Engineer: The target is UPF0248 protein Arcpr_0226, from Archaeoglobi.

Target sequence: MKIKEILDKFKWHPNYDISKVTVVYIDRPKGFSEIRGDEIEKAGYKFLYLKSGLMIPVHRVVEIRYDKEVVWRKGDVEKQV

Starting antibody Fv: VH: QVQLVQSGAEVKKPGESVKVSCKASGYPLEIGFIHWVRQAPGQGLEWMGWILLVLGIIQYNEKFKGRVTITADKSTSTAYMELSSLRSEDTAVYYCARSLDLKDYWGQGTTVTVSS VL: DIQMTQSPSSLSASVGDRVTITCKASQNINSYLAWYQQKPGKAPKLLISSDYILQSGVPSRFSGSGSGTDFTLTISSLQPEDFATYFCQQSSSISRTFGQGTKVEIK

Backbone model:
Amino acid sequence: MKIKEILDKFKWHPNYDISKVTVVYIDRPKGFSEIRGDEIEKAGYKFLYLKSGLMIPVHRVVEIRYDKEVVWRKGDVEKQV
Amino acid sequence: QVQLVQSGAEVKKPGESVKVSCKASGYPLEIGFIHWVRQAPGQGLEWMGWILLVLGIIQYNEKFKGRVTITADKSTSTAYMELSSLRSEDTAVYYCARSLDLKDYWGQGTTVTVSS
Amino acid sequence: DIQMTQSPSSLSASVGDRVTITCKASQNINSYLAWYQQKPGKAPKLLISSDYILQSGVPSRFSGSGSGTDFTLTISSLQPEDFATYFCQQSSSISRTFGQGTKVEIK
């Protein structure tokens, strides 16, 4: 499942709250940054477009959490139902 | 009120399988994670896996190497955990637990006894 | 997998004592750590969730501290009802790992 699809599911599903999503990304050569899902204006396939005007390349995303629990991590193999 | 009610105790022989049910009420099954955790007699807690139904994704503890199957049926609000190729060391209490808004809700536990 | 090591494995203390239980992670887990209490024959009960959030109905004598790899559960004034086994659990990774538990006995 692609990152856009995960984020859109949490954003639009009536029983989920995008503000409980955390996205972790590579922000600089040796660092990581976090953003909340409610800071994202739009998730694209190649970029996350933040309400601040910042654009984050999707390939820099390393982890997604919902309610502090890991949903997706770069390099992990997940099983679909 | 969130409640998790599990199926009753099981006695099994080595090599058989067991399927434990966990019926959720008071909150839609597809919201939040459903975890399975076991505890052998006198031992600590061992995480087996989780399902997140809204995304249709599952994670397993690699220790079980495909012996565990976690499923859910939204129409009956019931999650299932099946453990195959049972061994005597699989004798334990099996719990389902629901993580929701930084809160845990636990089933009452299901005792599975594996003996010849 | 992230290994969680608790110490001590058991302890005995008197009512009113301050009790500390430690949990060490094999790698940095930030503050993604929870503490559970379990009494014999019962399911575990969440005491403190990630970011040291004390759960509703849990007495204020329970507190969590630490970050990174070293974590502490403190019971400031031990009560008779605090006889139980305590587990830490990490949720930093996609899997979860429990510590092996600490049994607290009241003298």

Analyst: Every structure and binding outcome here is a computed prediction, with nothing measured experimentally.

Engineer: Numbering each chain sequentially, what does heavy-chain I31V do?

Analyst: It gives a predicted gain and becomes the incumbent. In CDR-H1, isoleucine rests against target N15, while valine reaches both N15 and Y16. The shorter side chain may fit more snugly, although heavy-chain E30 loses its hydrogen bond to target H13.

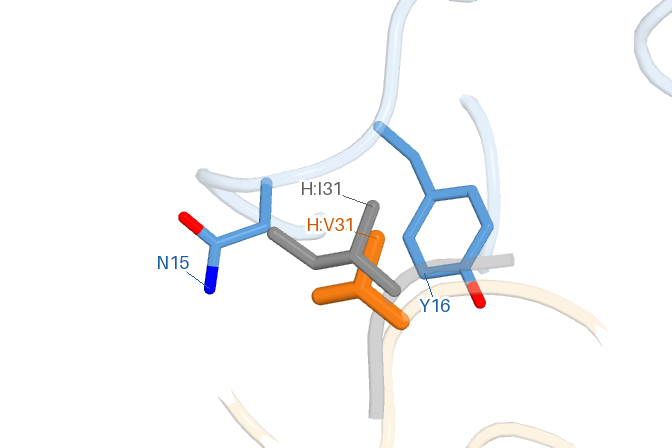
Heavy-chain I31V beside N15 and Y16, with the old side chain gray, the new one orange and target residues blue. Only one of the repeated predictions is pictured each time, with dashes for its possible hydrogen bonds; only those that persist from model to model count as bonds in the text.

Engineer: What about light-chain I94L, in CDR-L3?

Analyst: The prediction is essentially unchanged, so the incumbent stays. Leucine keeps isoleucine's contacts with target V70 and D76 and adds V71, but heavy-chain Q59 loses a hydrogen bond to the target's V77 backbone. Either aliphatic shape seems acceptable.

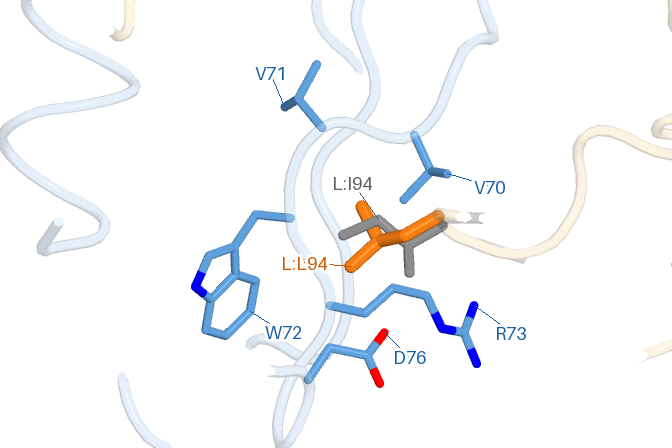
Light-chain I94L with target V70, V71 and D76.

Engineer: And heavy-chain E30M?

Analyst: That is a predicted loss. Both residues hydrogen-bond to target Y16 through their backbone, so the contacts leave the result unexplained.

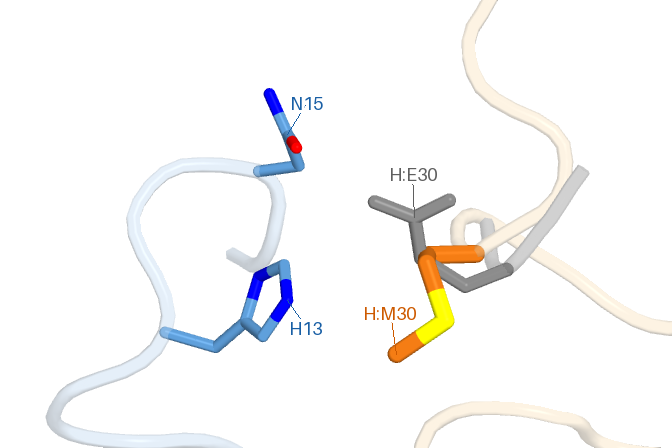
Heavy-chain E30M near target H13 and N15.

Engineer: How does heavy-chain F33Y fare together with heavy-chain D101N?

Analyst: The pair brings a predicted loss. Tyrosine keeps phenylalanine's packing on target E69 and V71 and adds hydrogen bonds to the backbone of Y66 and E69. In CDR-H3, neutral asparagine only grazes target K20, where aspartate forms a salt bridge. Heavy-chain I51 also leaves target V81. The missing charge pair is a plausible cause, but neither mutation is tested alone.

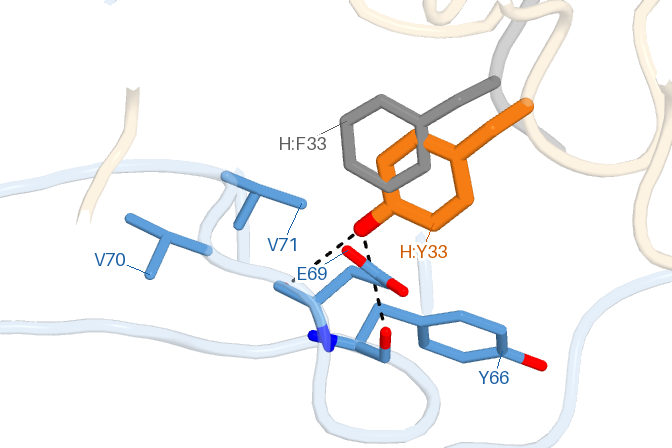
Heavy-chain F33Y with target Y66, E69 and V71.

Engineer: What happens with light-chain D51F, in CDR-L2?

Analyst: A predicted loss follows. Aspartate lies against target K68 and forms a salt bridge with it, whereas phenylalanine finds no lasting contact. That lysine appears to prefer an opposite charge to a hydrophobic ring.

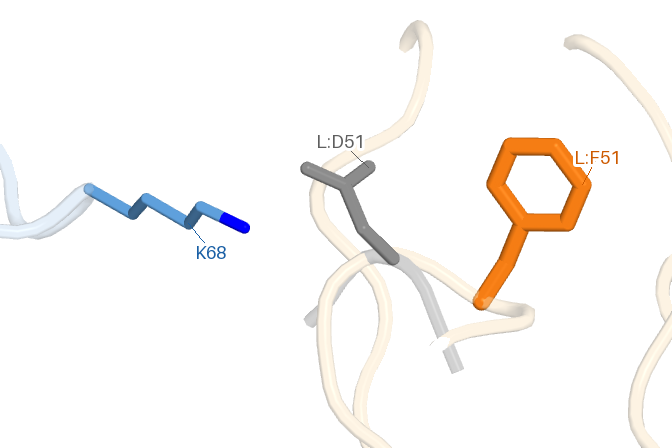
Light-chain D51F near target K68.

Engineer: What does heavy-chain V54E do in CDR-H2?

Analyst: It causes a large predicted loss. Valine nestles against target K9, H13 and Y16, but the glutamate mutant cannot be placed reliably on the target. Despite the nearby lysine, this spot probably offers mostly ring faces and side-chain carbon, where burying a charge is costly.

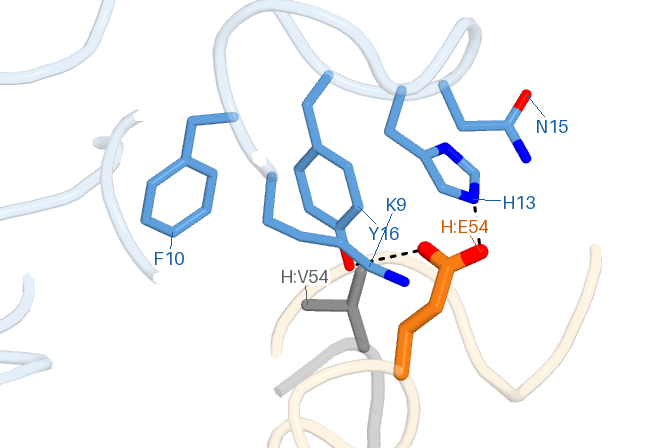
Heavy-chain V54E with target K9, H13 and Y16.

Engineer: How about light-chain Y32W, in CDR-L1?

Analyst: The outcome is a predicted loss. Tyrosine both lies against target R65 and hydrogen-bonds to it. Tryptophan touches R65 and K68 but lacks that bond, which may matter more than the extra surface. Elsewhere, heavy-chain L102 gains target K68, heavy-chain I51 loses V81, and heavy-chain D101 comes near the like-charged D67.

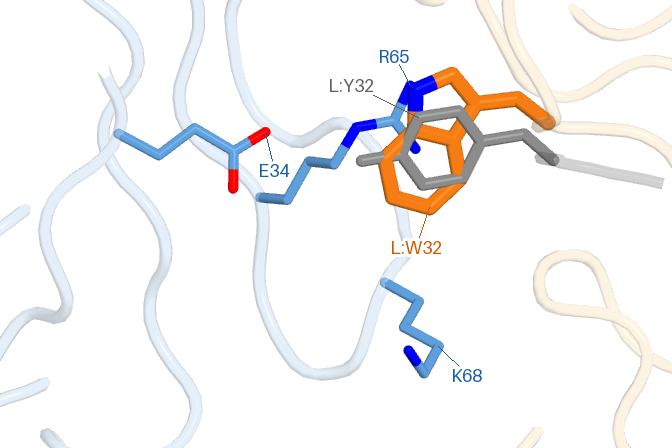
Light-chain Y32W with target R65 and K68.

Engineer: And light-chain Y32E?

Analyst: Here the predicted loss is large. Tyrosine's packing and hydrogen bond with target R65 give way to a complex too uncertain to interpret. Glutamate could in principle pair with arginine, but the two substitutions suggest that this site favors a ring and a hydroxyl together.

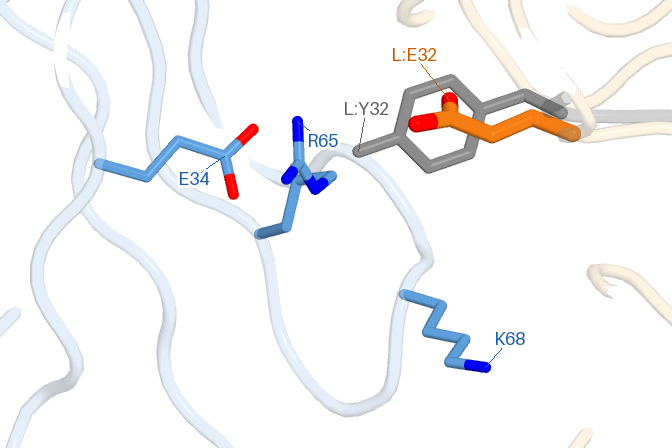
Light-chain Y32E near target E34, R65 and K68.

Engineer: What comes of heavy-chain L100F, in CDR-H3?

Analyst: A predicted gain, making this mutant the incumbent. Leucine has no consistent contact, while phenylalanine reaches target Y16 and Y66, probably filling unused space with aromatic packing. Light-chain Y32 also picks up target K68, though heavy-chain D101 sits close to the negative D67.

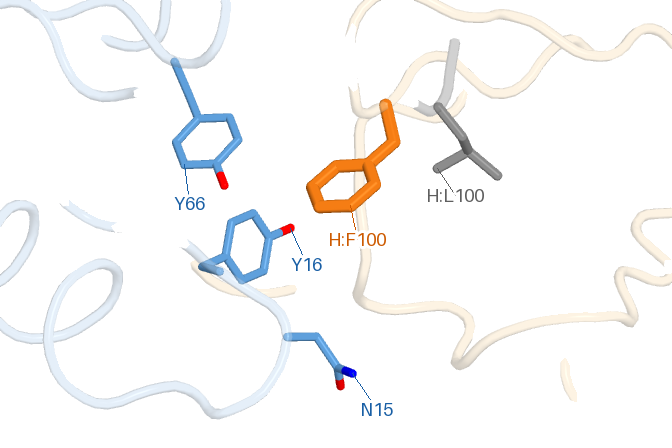
Heavy-chain L100F with target Y16 and Y66.

Engineer: What about heavy-chain D104A with light-chain S92A?

Analyst: Together they yield a predicted gain, and both join the incumbent. Heavy-chain position 104 has no stable target contact either way. Light-chain position 92 keeps its backbone hydrogen bond to target R73, but it and neighboring S91 lose theirs to R65. Meanwhile, light-chain Y32 hydrogen-bonds to target R65, heavy-chain S99 bonds to E69, and heavy-chain I57 meets E78. The benefit may be indirect, through loop positioning, and cannot be assigned to either alanine.

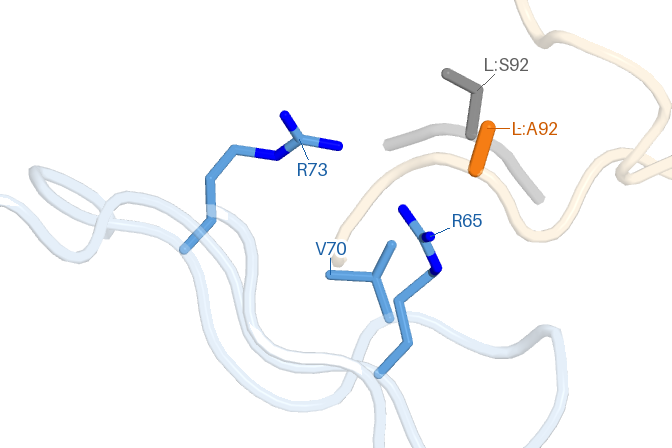
Light-chain S92A with target R65, V70 and R73.

Engineer: How does heavy-chain L55F do in CDR-H2?

Analyst: It takes a large predicted loss. Leucine sits against target M1, I6 and K9, and phenylalanine adds F10 and V71. However, heavy-chain V54, I57 and L102 lose target H13, E78 and K68, respectively. The ring may be too bulky, shifting the surrounding interface.

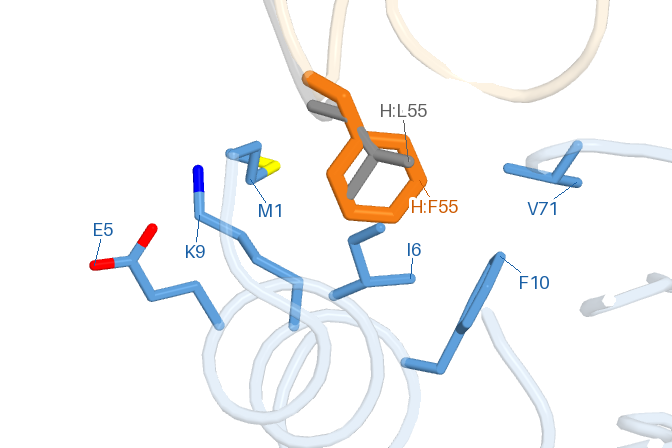
Heavy-chain L55F with target M1, I6, K9, F10 and V71.

Engineer: And heavy-chain I57T, in the same loop?

Analyst: There is no clear predicted change, and the incumbent stands. Threonine touches target E78 as isoleucine does, so a smaller, more polar branched residue seems tolerated. Heavy-chain L55 gains target V71, while heavy-chain V54 loses H13 and light-chain S91 loses E69 and V70.

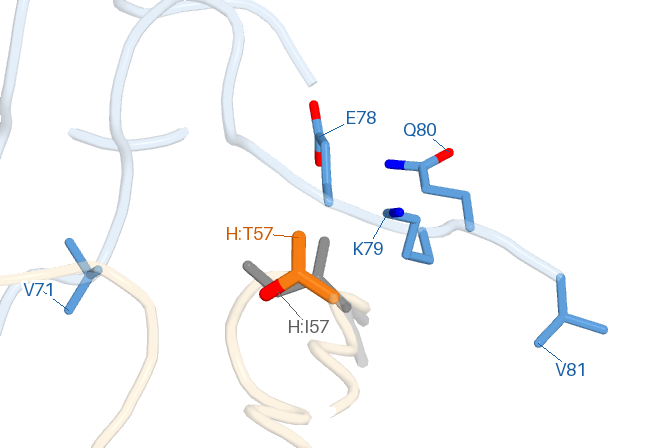
Heavy-chain I57T beside target E78.

Engineer: What do light-chain S91W and I94Y do together?

Analyst: They produce a predicted loss. Tryptophan still touches target E69 but trades serine's hydrogen bonds to the K68 and V70 backbone for a backbone bond to R65. Tyrosine retains isoleucine's packing on target V70, W72 and D76, adds V71, and hydrogen-bonds to E78 and the R73 backbone. Light-chain Y32 loses its bond to target R65. Two large rings may crowd CDR-L3, though their separate effects are unknown.

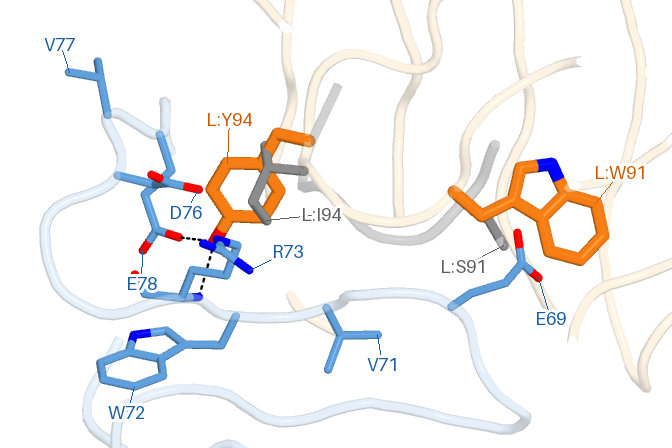
Light-chain S91W and I94Y with target E69, V71, W72, R73, D76 and E78.

Engineer: What about heavy-chain L55Y?

Analyst: This mutant shows a large predicted loss. Tyrosine keeps leucine's contacts with target M1, I6 and K9, adds F10 and hydrogen-bonds to the I6 backbone, while heavy-chain I51 loses target V81. As with phenylalanine, more contact fails to help, suggesting a site better shaped for leucine.

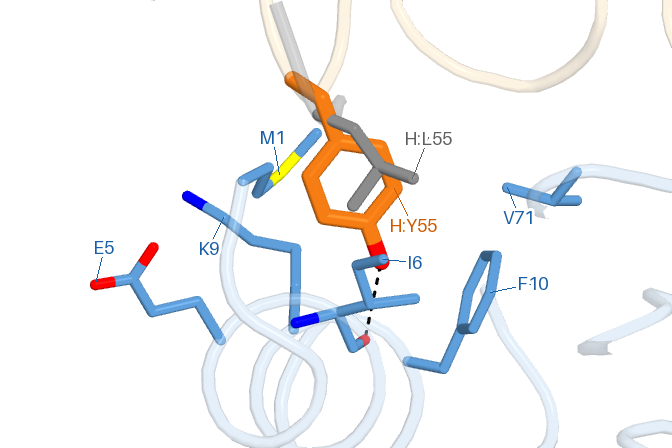
Heavy-chain L55Y with target M1, I6, K9 and F10.

Engineer: How do heavy-chain G56V and I58Q fare?

Analyst: The combination is a predicted loss. Glycine pairs backbone to backbone with target V81, while isoleucine does so with K79 and also rests on V81. Valine makes no persistent contact, and glutamine merely brushes target Q80. Heavy-chain I51, I57 and Y60 lose their contacts too. The target's tail appears to peel away from CDR-H2, and either mutation could be responsible.

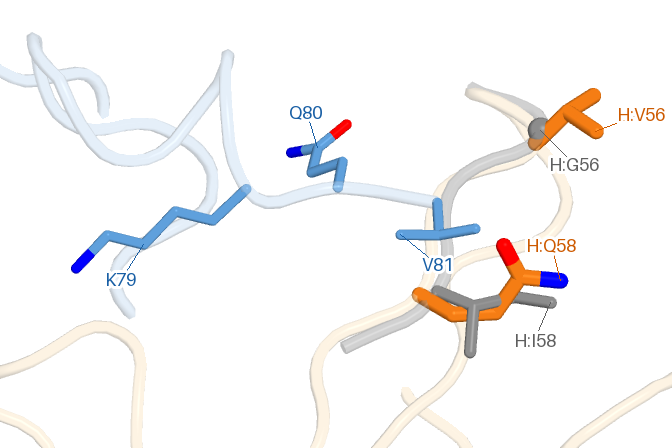
Heavy-chain G56V and I58Q with target K79, Q80 and V81.

Engineer: And heavy-chain G56A with heavy-chain S99N?

Analyst: That pairing gives a predicted loss. Alanine preserves glycine's backbone bond to target V81, and asparagine preserves serine's hydrogen bond to target E69, each adding some packing on its partner. The contacts do not reveal the cost or which mutation carries it.

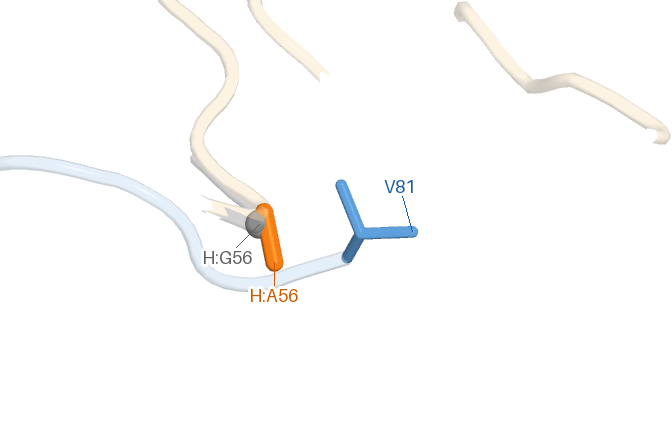
Heavy-chain G56A beside target V81.

Engineer: What happens with heavy-chain F100L and D101E?

Analyst: They lead to a predicted loss. Leucine gives up phenylalanine's packing on target Y16 and Y66. Glutamate keeps the salt bridge to target K20 and replaces aspartate's like-charge approach to D67 with a backbone hydrogen bond. Heavy-chain E30 loses its bond to target H13, and light-chain S91 loses E69 and V70. Since L100F helps on its own, reversing it is the likelier cause.

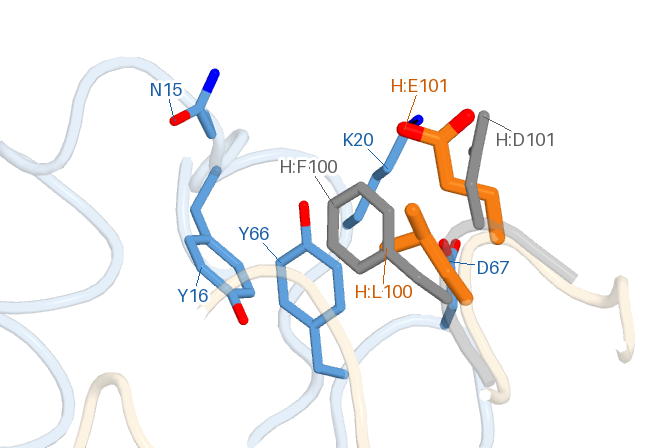
Heavy-chain F100L and D101E with target Y16, K20, Y66 and D67.

Engineer: Which design comes out best overall?

Analyst: The incumbent carrying heavy-chain I31V, L100F and D104A with light-chain S92A. It shows a large predicted gain over the start, and its interface is modelled with confidence.

Final sequence: VH: QVQLVQSGAEVKKPGESVKVSCKASGYPLEVGFIHWVRQAPGQGLEWMGWILLVLGIIQYNEKFKGRVTITADKSTSTAYMELSSLRSEDTAVYYCARSFDLKAYWGQGTTVTVSS VL: DIQMTQSPSSLSASVGDRVTITCKASQNINSYLAWYQQKPGKAPKLLISSDYILQSGVPSRFSGSGSGTDFTLTISSLQPEDFATYFCQQSASISRTFGQGTKVEIK

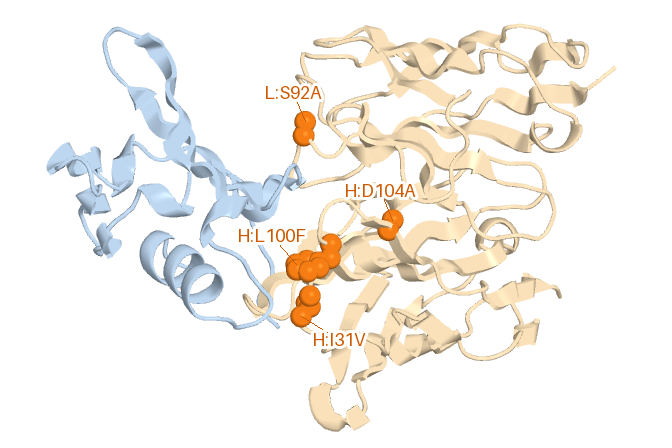
The whole final complex, with the target pale blue, the binder pale orange and the side chains that differ from the start as orange spheres.

Engineer: So what does this target want from a binder?

Analyst: The predictions favor hydrophobic side chains matched to the available space. On the heavy chain, that means valine at 31 by target N15, valine at 54 against H13 and Y16, leucine at 55 against M1, I6 and K9, and phenylalanine at 100 against Y16 and Y66.

Among polar contacts, they favor light-chain Y32 on target R65, light-chain D51 opposite K68, and glutamate over methionine at heavy-chain 30. The best design also pairs heavy-chain D101 with target K20 and light-chain R96 with E69, and holds the target's tail through heavy-chain G56 and I58, though no single mutation tests these. Its two new alanines are supported only as a pair.

Heavy-chain 57 tolerates threonine, and light-chain 94 tolerates leucine. The predictions most strongly disfavor glutamate at heavy-chain 54 or light-chain 32, and phenylalanine or tyrosine at heavy-chain 55, even though those rings touch more of the target.